# Nanobody substitutions against a Clostridiaceae DUF4258 protein

Target, a DUF4258 domain-containing protein from Clostridiaceae: MIEQLAEKMIRKKINEGDFDVTEHAMARMTERKIDFNKVLDCIIKGKTVEFQTDRRINDIKVLFQEATDKKPEIYTVVAALDTPLIITVCRTKEEVWECIDNVLQRRERYKR

Starting nanobody (VHH): QWQLVESGGGLVQAGGSLRLSCTASGFTISLFVAGWYRQTAGNEREWVAFINPKGRTFYADSVKGRFTISRDNAKNTVYLQMNSLKPEDTAVYYCATYNGYYGGHYSWGQGTPVTVSS

In silico complex, binder last:
Amino acid sequence: MIEQLAEKMIRKKINEGDFDVTEHAMARMTERKIDFNKVLDCIIKGKTVEFQTDRRINDIKVLFQEATDKKPEIYTVVAALDTPLIITVCRTKEEVWECIDNVLQRRERYKR
Amino acid sequence: QWQLVESGGGLVQAGGSLRLSCTASGFTISLFVAGWYRQTAGNEREWVAFINPKGRTFYADSVKGRFTISRDNAKNTVYLQMNSLKPEDTAVYYCATYNGYYGGHYSWGQGTPVTVSS
Repeated sequence: MIEQLAEKMIRKKINEGDFDVTEHAMARMTERKIDFNKVLDCIIKGKTVEFQTDRRINDIKVLFQEATDKKPEIYTVVAALDTPLIITVCRTKEEVWECIDNVLQRRERYKR
Repeated sequence: QWQLVESGGGLVQAGGSLRLSCTASGFTISLFVAGWYRQTAGNEREWVAFINPKGRTFYADSVKGRFTISRDNAKNTVYLQMNSLKPEDTAVYYCATYNGYYGGHYSWGQGTPVTVSS
């Protein structure tokens, strides 16, 4: 699937240091006191929990939750461009996300 | 064997400048995301600036426009040029690399102290 290819490409490129970060995502990291290395680890070592695909414009975004044996506290949104773009970093909210087997799933009333 | 050594810290008056150096041995620093953290007493380390293998730079909001990160590949060294220093920049500055190639761990130096007097 095109999403699985995008996921693999993002992880490869992030691991190689070939990525960019939006000013919005940089501001979020400062605002929420999220370390840059935690964002990178979230993508490299974390689990993919959602694809946000707009086929009209060939836009694929991948949401990665942090790697943890506990309840995940952050996730990162990355656009699958030739140079992957970190769009935002979010803290998880129980009202939006439920956690099943340490994997976030978006609650039905917050889908799309 | 794999080491990062920081240097260039010291005492400087507010408004002054310092240039920090981070020299890597045992590996090629330009193959990794590399940069700087800083830590004040009783607080967690906070990121300051990073440079990636393609030369893209990233800065914390608190240092944008005042600090410049750069790299000299021939010397296997990353620099942090710190201008218009403020007392709140007082910290121990640590060089760090993110080593995704070898399992995604961080390598750290011993730190170089910077004191900015008012």

Residues are numbered sequentially along each chain, not by an antibody scheme. All structures are computed, and every statement about binding is inferred from them rather than measured.

The target site combines nonpolar side chains (F19, V21, M26, F36, L40 and I44) with polar and acidic ones (N15, D18, D20, D35, N37 and D41). The binder's CDR2 lies along the target loop from G17 to V21, while CDR3 faces the helix carrying N37, L40, D41 and I44. Binder V33 in CDR1 touches target F19, and framework residues Y37 and W47 meet the target around D35 and F36. Each step starts from the best design so far.

## Step 1: Y102E

Binder Y102, in CDR3, has no consistent contact with the target. With glutamate in its place, predicted affinity decreases, and tyrosine stays. The variant cannot be placed reliably on the target. Added negative charge may be unfavorable near an acidic site, but no direct contact explains the result.

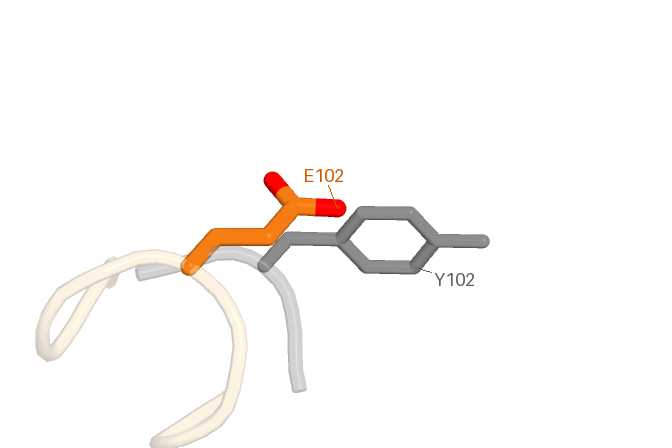
Y102E, with the old side chain gray and the new one orange; target residues are blue in close-ups, though none is near enough to appear here. In every panel, a dashed line is a polar contact in that particular model; only those that persist from model to model count as bonds in the text.

## Step 2: F50L

Binder F50, in CDR2, rests against target F36. The leucine variant is a poorer predicted binder and is discarded. Its position on the target is uncertain. Leucine is still hydrophobic, which suggests that the size or flat face of the ring matters against F36.

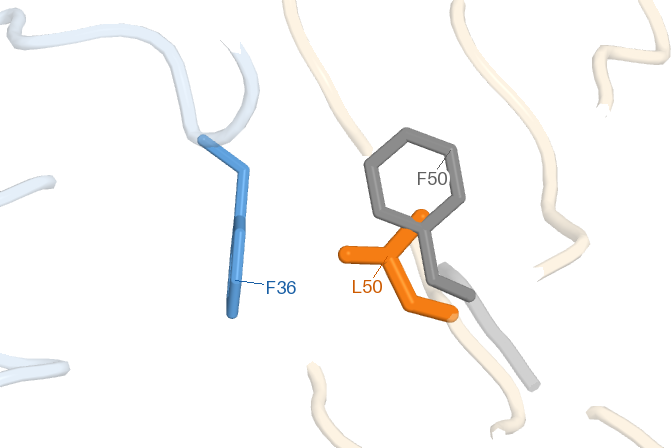
F50L beside target F36.

## Step 3: N52R+G100N

Binder N52, in CDR2, hydrogen-bonds to the backbone of target G17 and F19, and the backbone of G100, in CDR3, bonds to target N15. Together the substitutions decrease predicted affinity, so neither is kept. No dependable model of the complex emerges. Arginine may be too long to reproduce asparagine's close backbone bonds, although either change could be responsible.

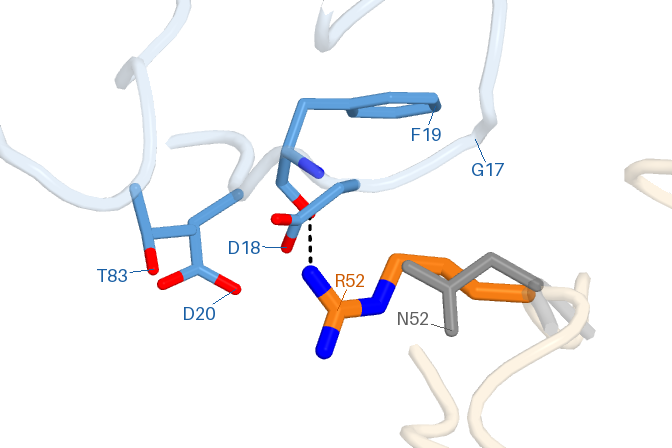
N52R with target G17, D18, F19, D20 and T83.

## Step 4: G104D

Binder G104, in CDR3, only grazes target D41 and K45. Aspartate here makes a poorer predicted binder, and the starting design stands. The variant has no well-defined binding geometry. The loop may need glycine's small size or flexibility, and a carboxylate could also be repelled by D41.

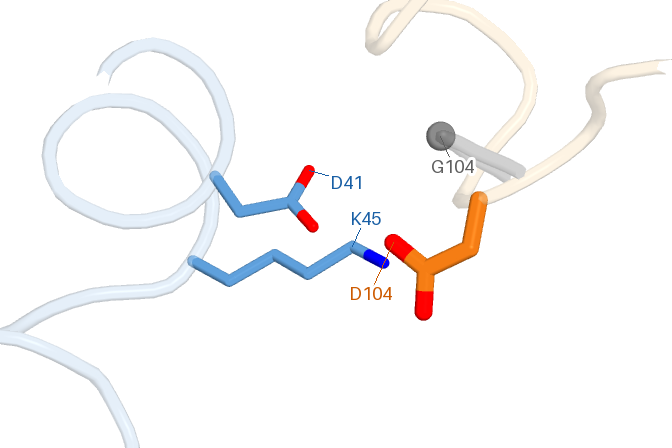
G104D laid onto the earlier design's pose, with target D41 and K45.

## Step 5: F32A+G100T

Binder F32, in CDR1, makes no lasting target contact, while G100 bonds through its backbone to target N15. Predicted affinity increases, and both substitutions are carried forward.

T100 hydrogen-bonds to the backbone of target N15 and lies against N15 and I44, whereas A32 stays off the interface. Binder V33 gains contact with target L40, N52 gains contact with target F19, and W47 forms a hydrogen bond to target T30. The salt bridge from binder K54 to target D18 is lost. Threonine plausibly fills space that glycine leaves empty, but an indirect contribution from F32A cannot be excluded.

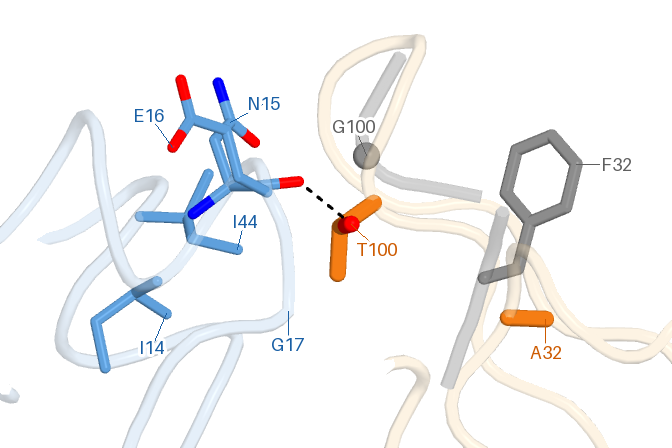
F32A+G100T with target I14, N15, E16, G17 and I44.

## Step 6: V33W

Binder V33, in CDR1, sits among target F19, F36 and L40. Tryptophan makes a far poorer predicted binder, so valine is retained. The complex can no longer be modelled with confidence. Valine probably fits this hydrophobic space closely already, leaving too little room for an indole ring.

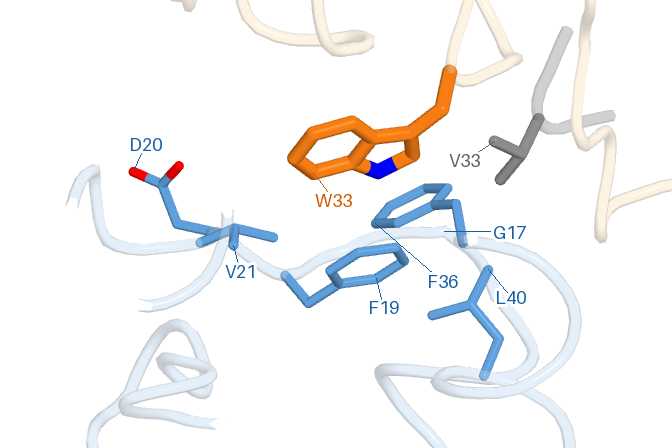
V33W among target residues including F19, F36 and L40.

## Step 7: Y98N+G104L

In CDR3, binder Y98 lies across target L40, D41 and I44 and hydrogen-bonds to D41, while G104 brushes target K45. Predicted affinity decreases sharply, and the pair is dropped. The variant finds no reliable placement. Asparagine is probably too short to cover the helix and reach D41 as tyrosine does, and leucine may crowd the loop. Their effects cannot be separated here.

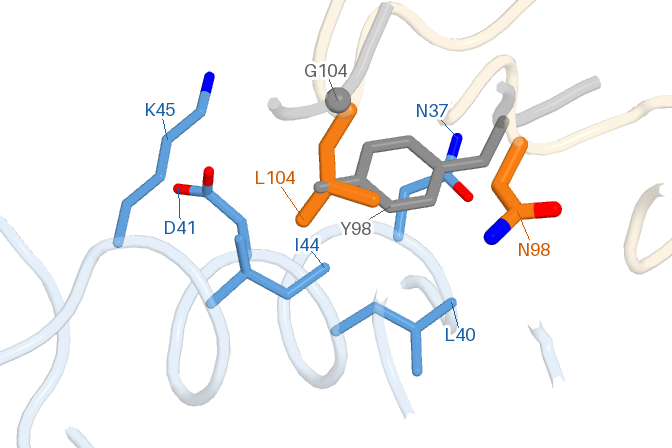
Y98N+G104L with target N37, L40, D41, I44 and K45.

## Step 8: T100L+Y106H

Binder T100 touches target N15 and I44 and bonds to the N15 backbone. Y106, also in CDR3, rests on target N37 and hydrogen-bonds to its backbone and to D41. The double variant is a better predicted binder and becomes the best design so far.

L100 touches N15 without threonine's hydrogen bond, so that bond appears dispensable. H106 stays against N37 and hydrogen-bonds to it, but lacks the bond to D41. A larger nonpolar side chain at 100 or a compact polar ring at 106 may fit better, though the contacts do not clearly account for the gain.

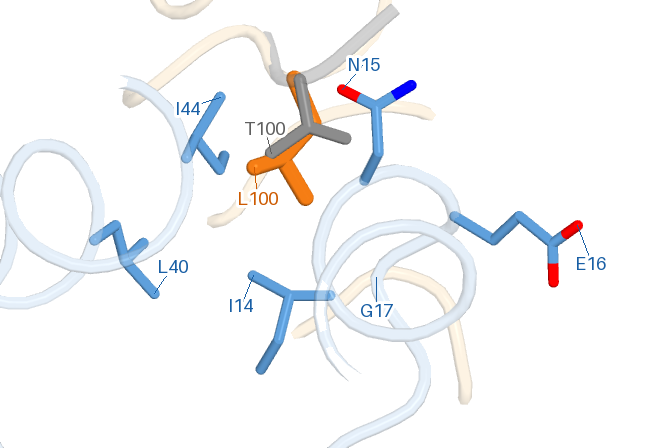
T100L with target residues including I14, N15, L40 and I44.

## Step 9: Y101A

Binder Y101, in CDR3, does not steadily engage the target. Trimming it to alanine increases predicted affinity, and the substitution is kept. A101 also stays clear of the target, but binder H106 now hydrogen-bonds to target D41. The benefit is probably indirect, with loss of a bulky ring letting CDR3 settle against the helix.

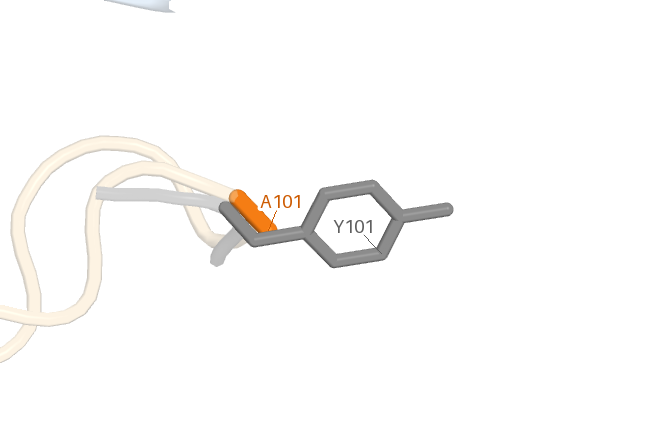
Y101A, with no target residue close enough to be drawn.

## Step 10: N52M+H106L

Binder N52 bonds to the backbone of target G17 and F19, while H106 touches target N37 and bonds to D41. The result is a much poorer predicted binder, which is set aside.

M52 contacts target F19 and F36, and L106 still meets N37, but the hydrogen bonds at both positions disappear. Binder V33, W47 and F58 also lose contact with target F19, M29 and D20, respectively. Nonpolar contact seems a poor exchange for these bonds, although the cost of each substitution is unknown.

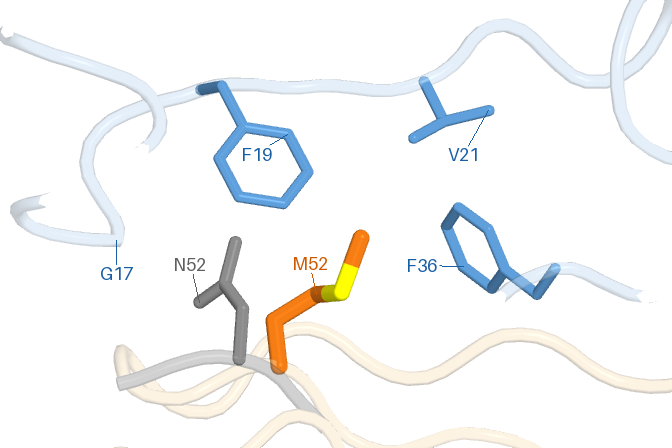
N52M with target G17, F19, V21 and F36.

## Step 11: R56P+G103L

Binder R56, in CDR2, forms a salt bridge with target D20, and G103, in CDR3, lightly touches target I44 and K45. A large decrease in predicted affinity follows, and neither substitution is retained.

Neither new residue holds a target contact, and the binder shifts. Some contacts form, including binder F50 with target M26, while those of binder V33 with target L40, Y37 with D35 and W47 with M29 are lost. Removing the salt bridge is one likely cost. Introducing proline and replacing glycine could also distort the loops.

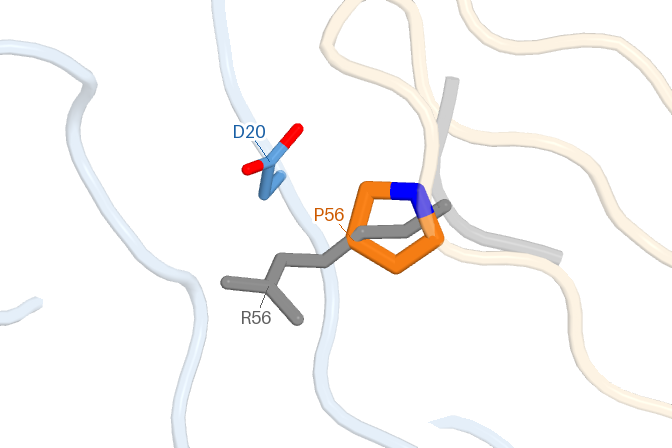
R56P and target D20, with the old binder laid onto the new pose.

## Step 12: S30G

Binder S30, in CDR1, has no regular partner on the target. Predicted affinity is essentially unchanged with glycine, and the best design so far keeps serine. G30 likewise makes no stable contact, consistent with a position outside the interface.

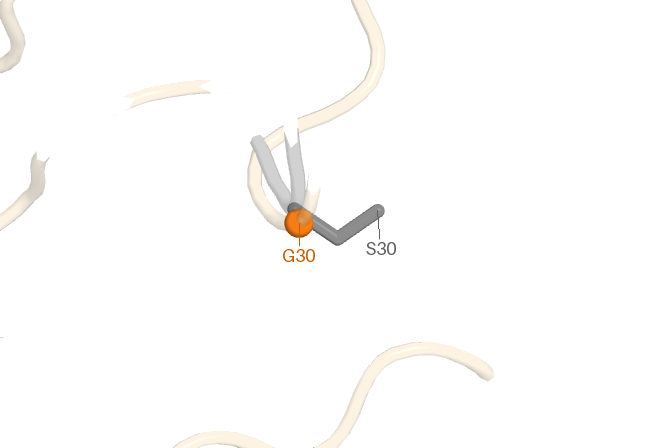
S30G, with no target residue near enough to show.

## Step 13: K54G+H106K

Binder K54, in CDR2, lies against target D18, while H106 contacts target N37 and hydrogen-bonds to D41. This pair gives a far poorer predicted binder and is discarded.

K106 keeps the N37 contact and forms a salt bridge with D41, whereas G54 leaves D18 and only skims target G17. The new salt bridge is thus not enough. The cost may come from removing a positive side chain beside D18, from exchanging histidine's ring for a flexible chain, or both.

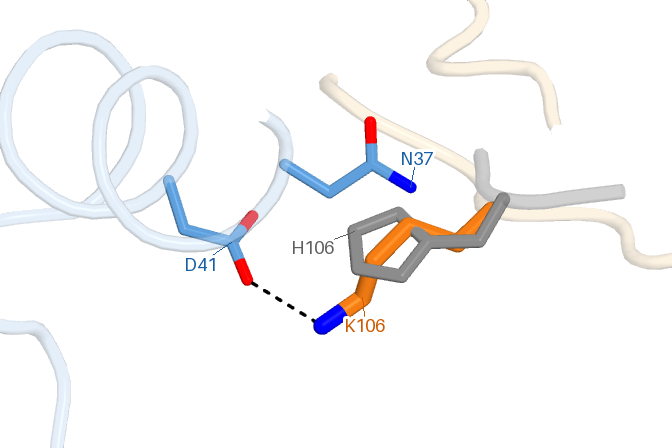
H106K with target N37 and D41.

## Step 14: N52F+F58V

Binder N52 bonds to the target backbone at G17 and F19, and F58, also in CDR2, spans target F19, D20, V21 and M26. Predicted affinity decreases greatly, so both original residues stay.

F52 touches target F19, V21 and F36 without the backbone bonds, and V58 reaches only M26. Binder K54 gains a salt bridge to target D18 and R56 a bond to the V21 backbone, but binder V33 and F50 lose target F19 and F36, respectively. The new ring may displace its neighbors, while valine appears too small to cover the loop.

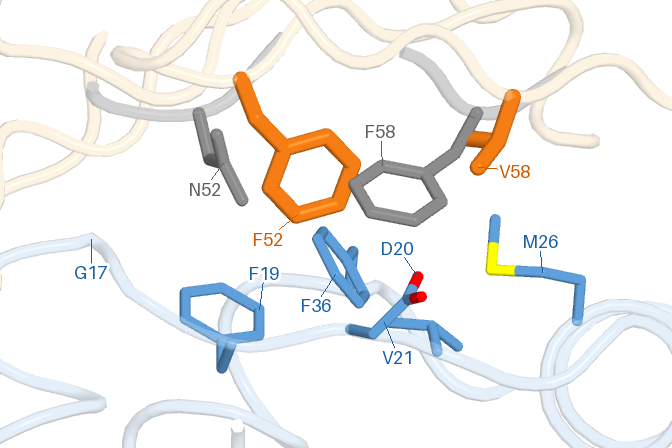
N52F+F58V with target G17, F19, D20, V21, M26 and F36.

## Step 15: F50Y+P53I

In CDR2, binder F50 meets target F36 and P53 rests on target G17. The variant is a much poorer predicted binder and is not carried forward. Its arrangement on the target is unresolved. Tyrosine may bury a hydroxyl without a partner, or losing proline may change the CDR2 turn.

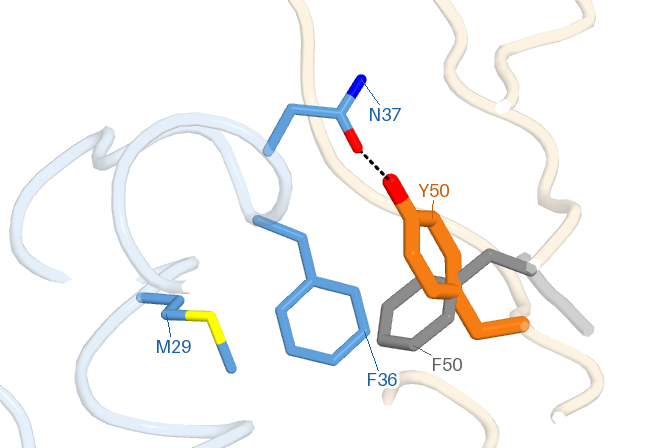
F50Y with target M29, F36 and N37.

## Step 16: L100F

Binder L100 contacts target N15 and I44 in the best design so far. With phenylalanine, predicted affinity increases, and the substitution is adopted. F100 keeps those contacts and extends to target I14 and G17. Because this is a single change, the gain belongs to position 100, probably because the broad ring covers more of the surface between I14 and I44.

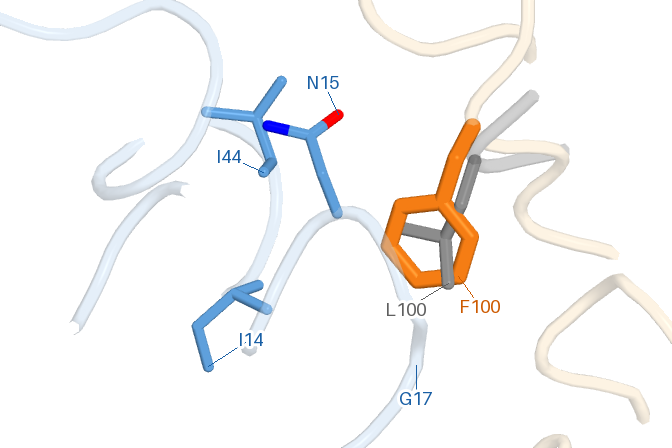
L100F with target I14, N15, G17 and I44.

## Step 17: P53Q+Y98E

Binder P53 touches target G17, while Y98 covers target N37, L40, D41 and I44 and hydrogen-bonds to D41. Predicted affinity decreases steeply, and the pair is rejected.

Q53 bonds to the backbone of target I14 and N15 and touches E16 and G17. E98 retains contact with L40 but brings a negative charge close to D41. Binder V33 and F58 lose target F19, and F100 trades target G17 for L40. Charge repulsion and loss of the tyrosine ring are plausible causes, though P53Q may contribute despite its new bonds.

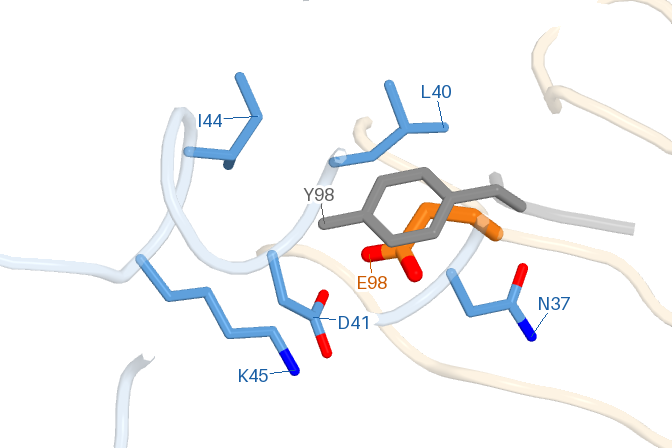
Y98E with target N37, L40, D41, I44 and K45.

## Step 18: G104Q

The backbone of binder G104 now hydrogen-bonds to target K45. Glutamine yields a poorer predicted binder, so glycine remains. Q104 lies against K45, but the backbone bond is gone. Aspartate also decreases predicted affinity here, as does leucine alongside Y98N, which suggests that the loop favors a shape most accessible to glycine.

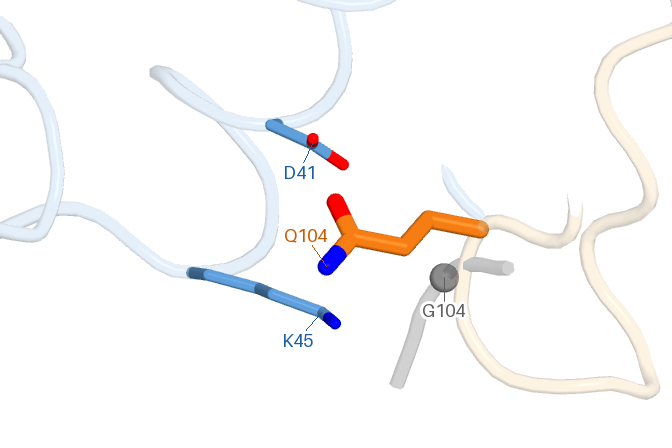
G104Q with target D41 and K45.

## Step 19: R56K

Binder R56 rests against target D20 and forms a salt bridge with it. The lysine variant is a comparable predicted binder, and arginine is kept. K56 preserves both the contact and the salt bridge, so a positive charge within reach of D20 seems to matter more than which residue supplies it.

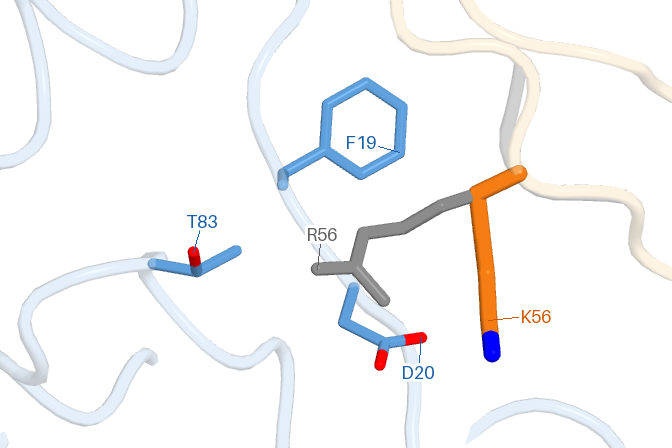
R56K with target F19, D20 and T83.

## The final design and what the predictions favor

The best design overall carries F32A+G100F+Y101A+Y106H and is a far better predicted binder than the starting nanobody, with a confidently modelled interface.

Final sequence: QWQLVESGGGLVQAGGSLRLSCTASGFTISLAVAGWYRQTAGNEREWVAFINPKGRTFYADSVKGRFTISRDNAKNTVYLQMNSLKPEDTAVYYCATYNFAYGGHHSWGQGTPVTVSS

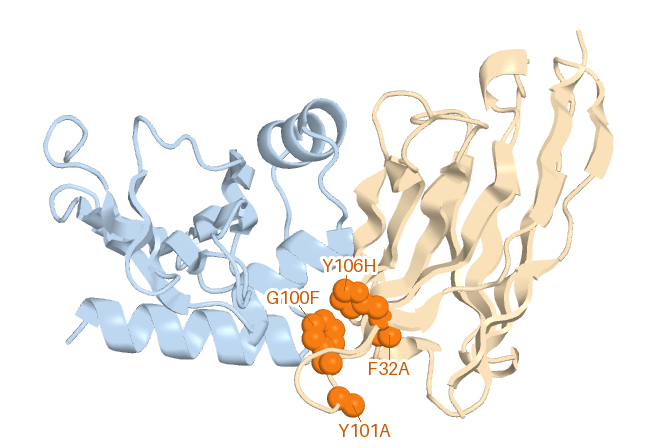
The whole final complex, with the target pale blue, the binder pale orange and the side chains that differ from the start as orange spheres.

The predictions favor a closely fitted hydrophobic center. Compact binder V33 meets target F19 and L40, while aromatic W47, F50 and F58 cover the surface around target M26 and F36. In CDR3, Y98 supplies both a ring against the target helix and a hydrogen bond to D41. Position 100 has room for a large nonpolar side chain, with phenylalanine preferred over leucine.

Around this center, the favored polar residues have specific partners. Binder N52 bonds to the target loop backbone, Y37 to the backbone of target F36 and N37, and H106 to target D41. Either arginine or lysine at binder position 56 pairs with target D20, and K54 lies beside target D18. Framework R45 and K64 form salt bridges with target D35 and E23, although no step tests the framework. Loop shape appears to matter too, with alanine favored over tyrosine at 101 and glycine favored at 104.

The predictions disfavor tryptophan at binder position 33, leucine at 50, glutamate at 102 and replacement of G104. Evidence from paired substitutions, which is less specific, also argues against larger residues at 52, leucine or lysine at 106, replacing P53, and giving up the rings at 58 and 98 or the positive charges at 54 and 56. Overall, they favor extending nonpolar contact near target I14 and I44 while preserving the bonds to the target loop and keeping negative charge away from D41.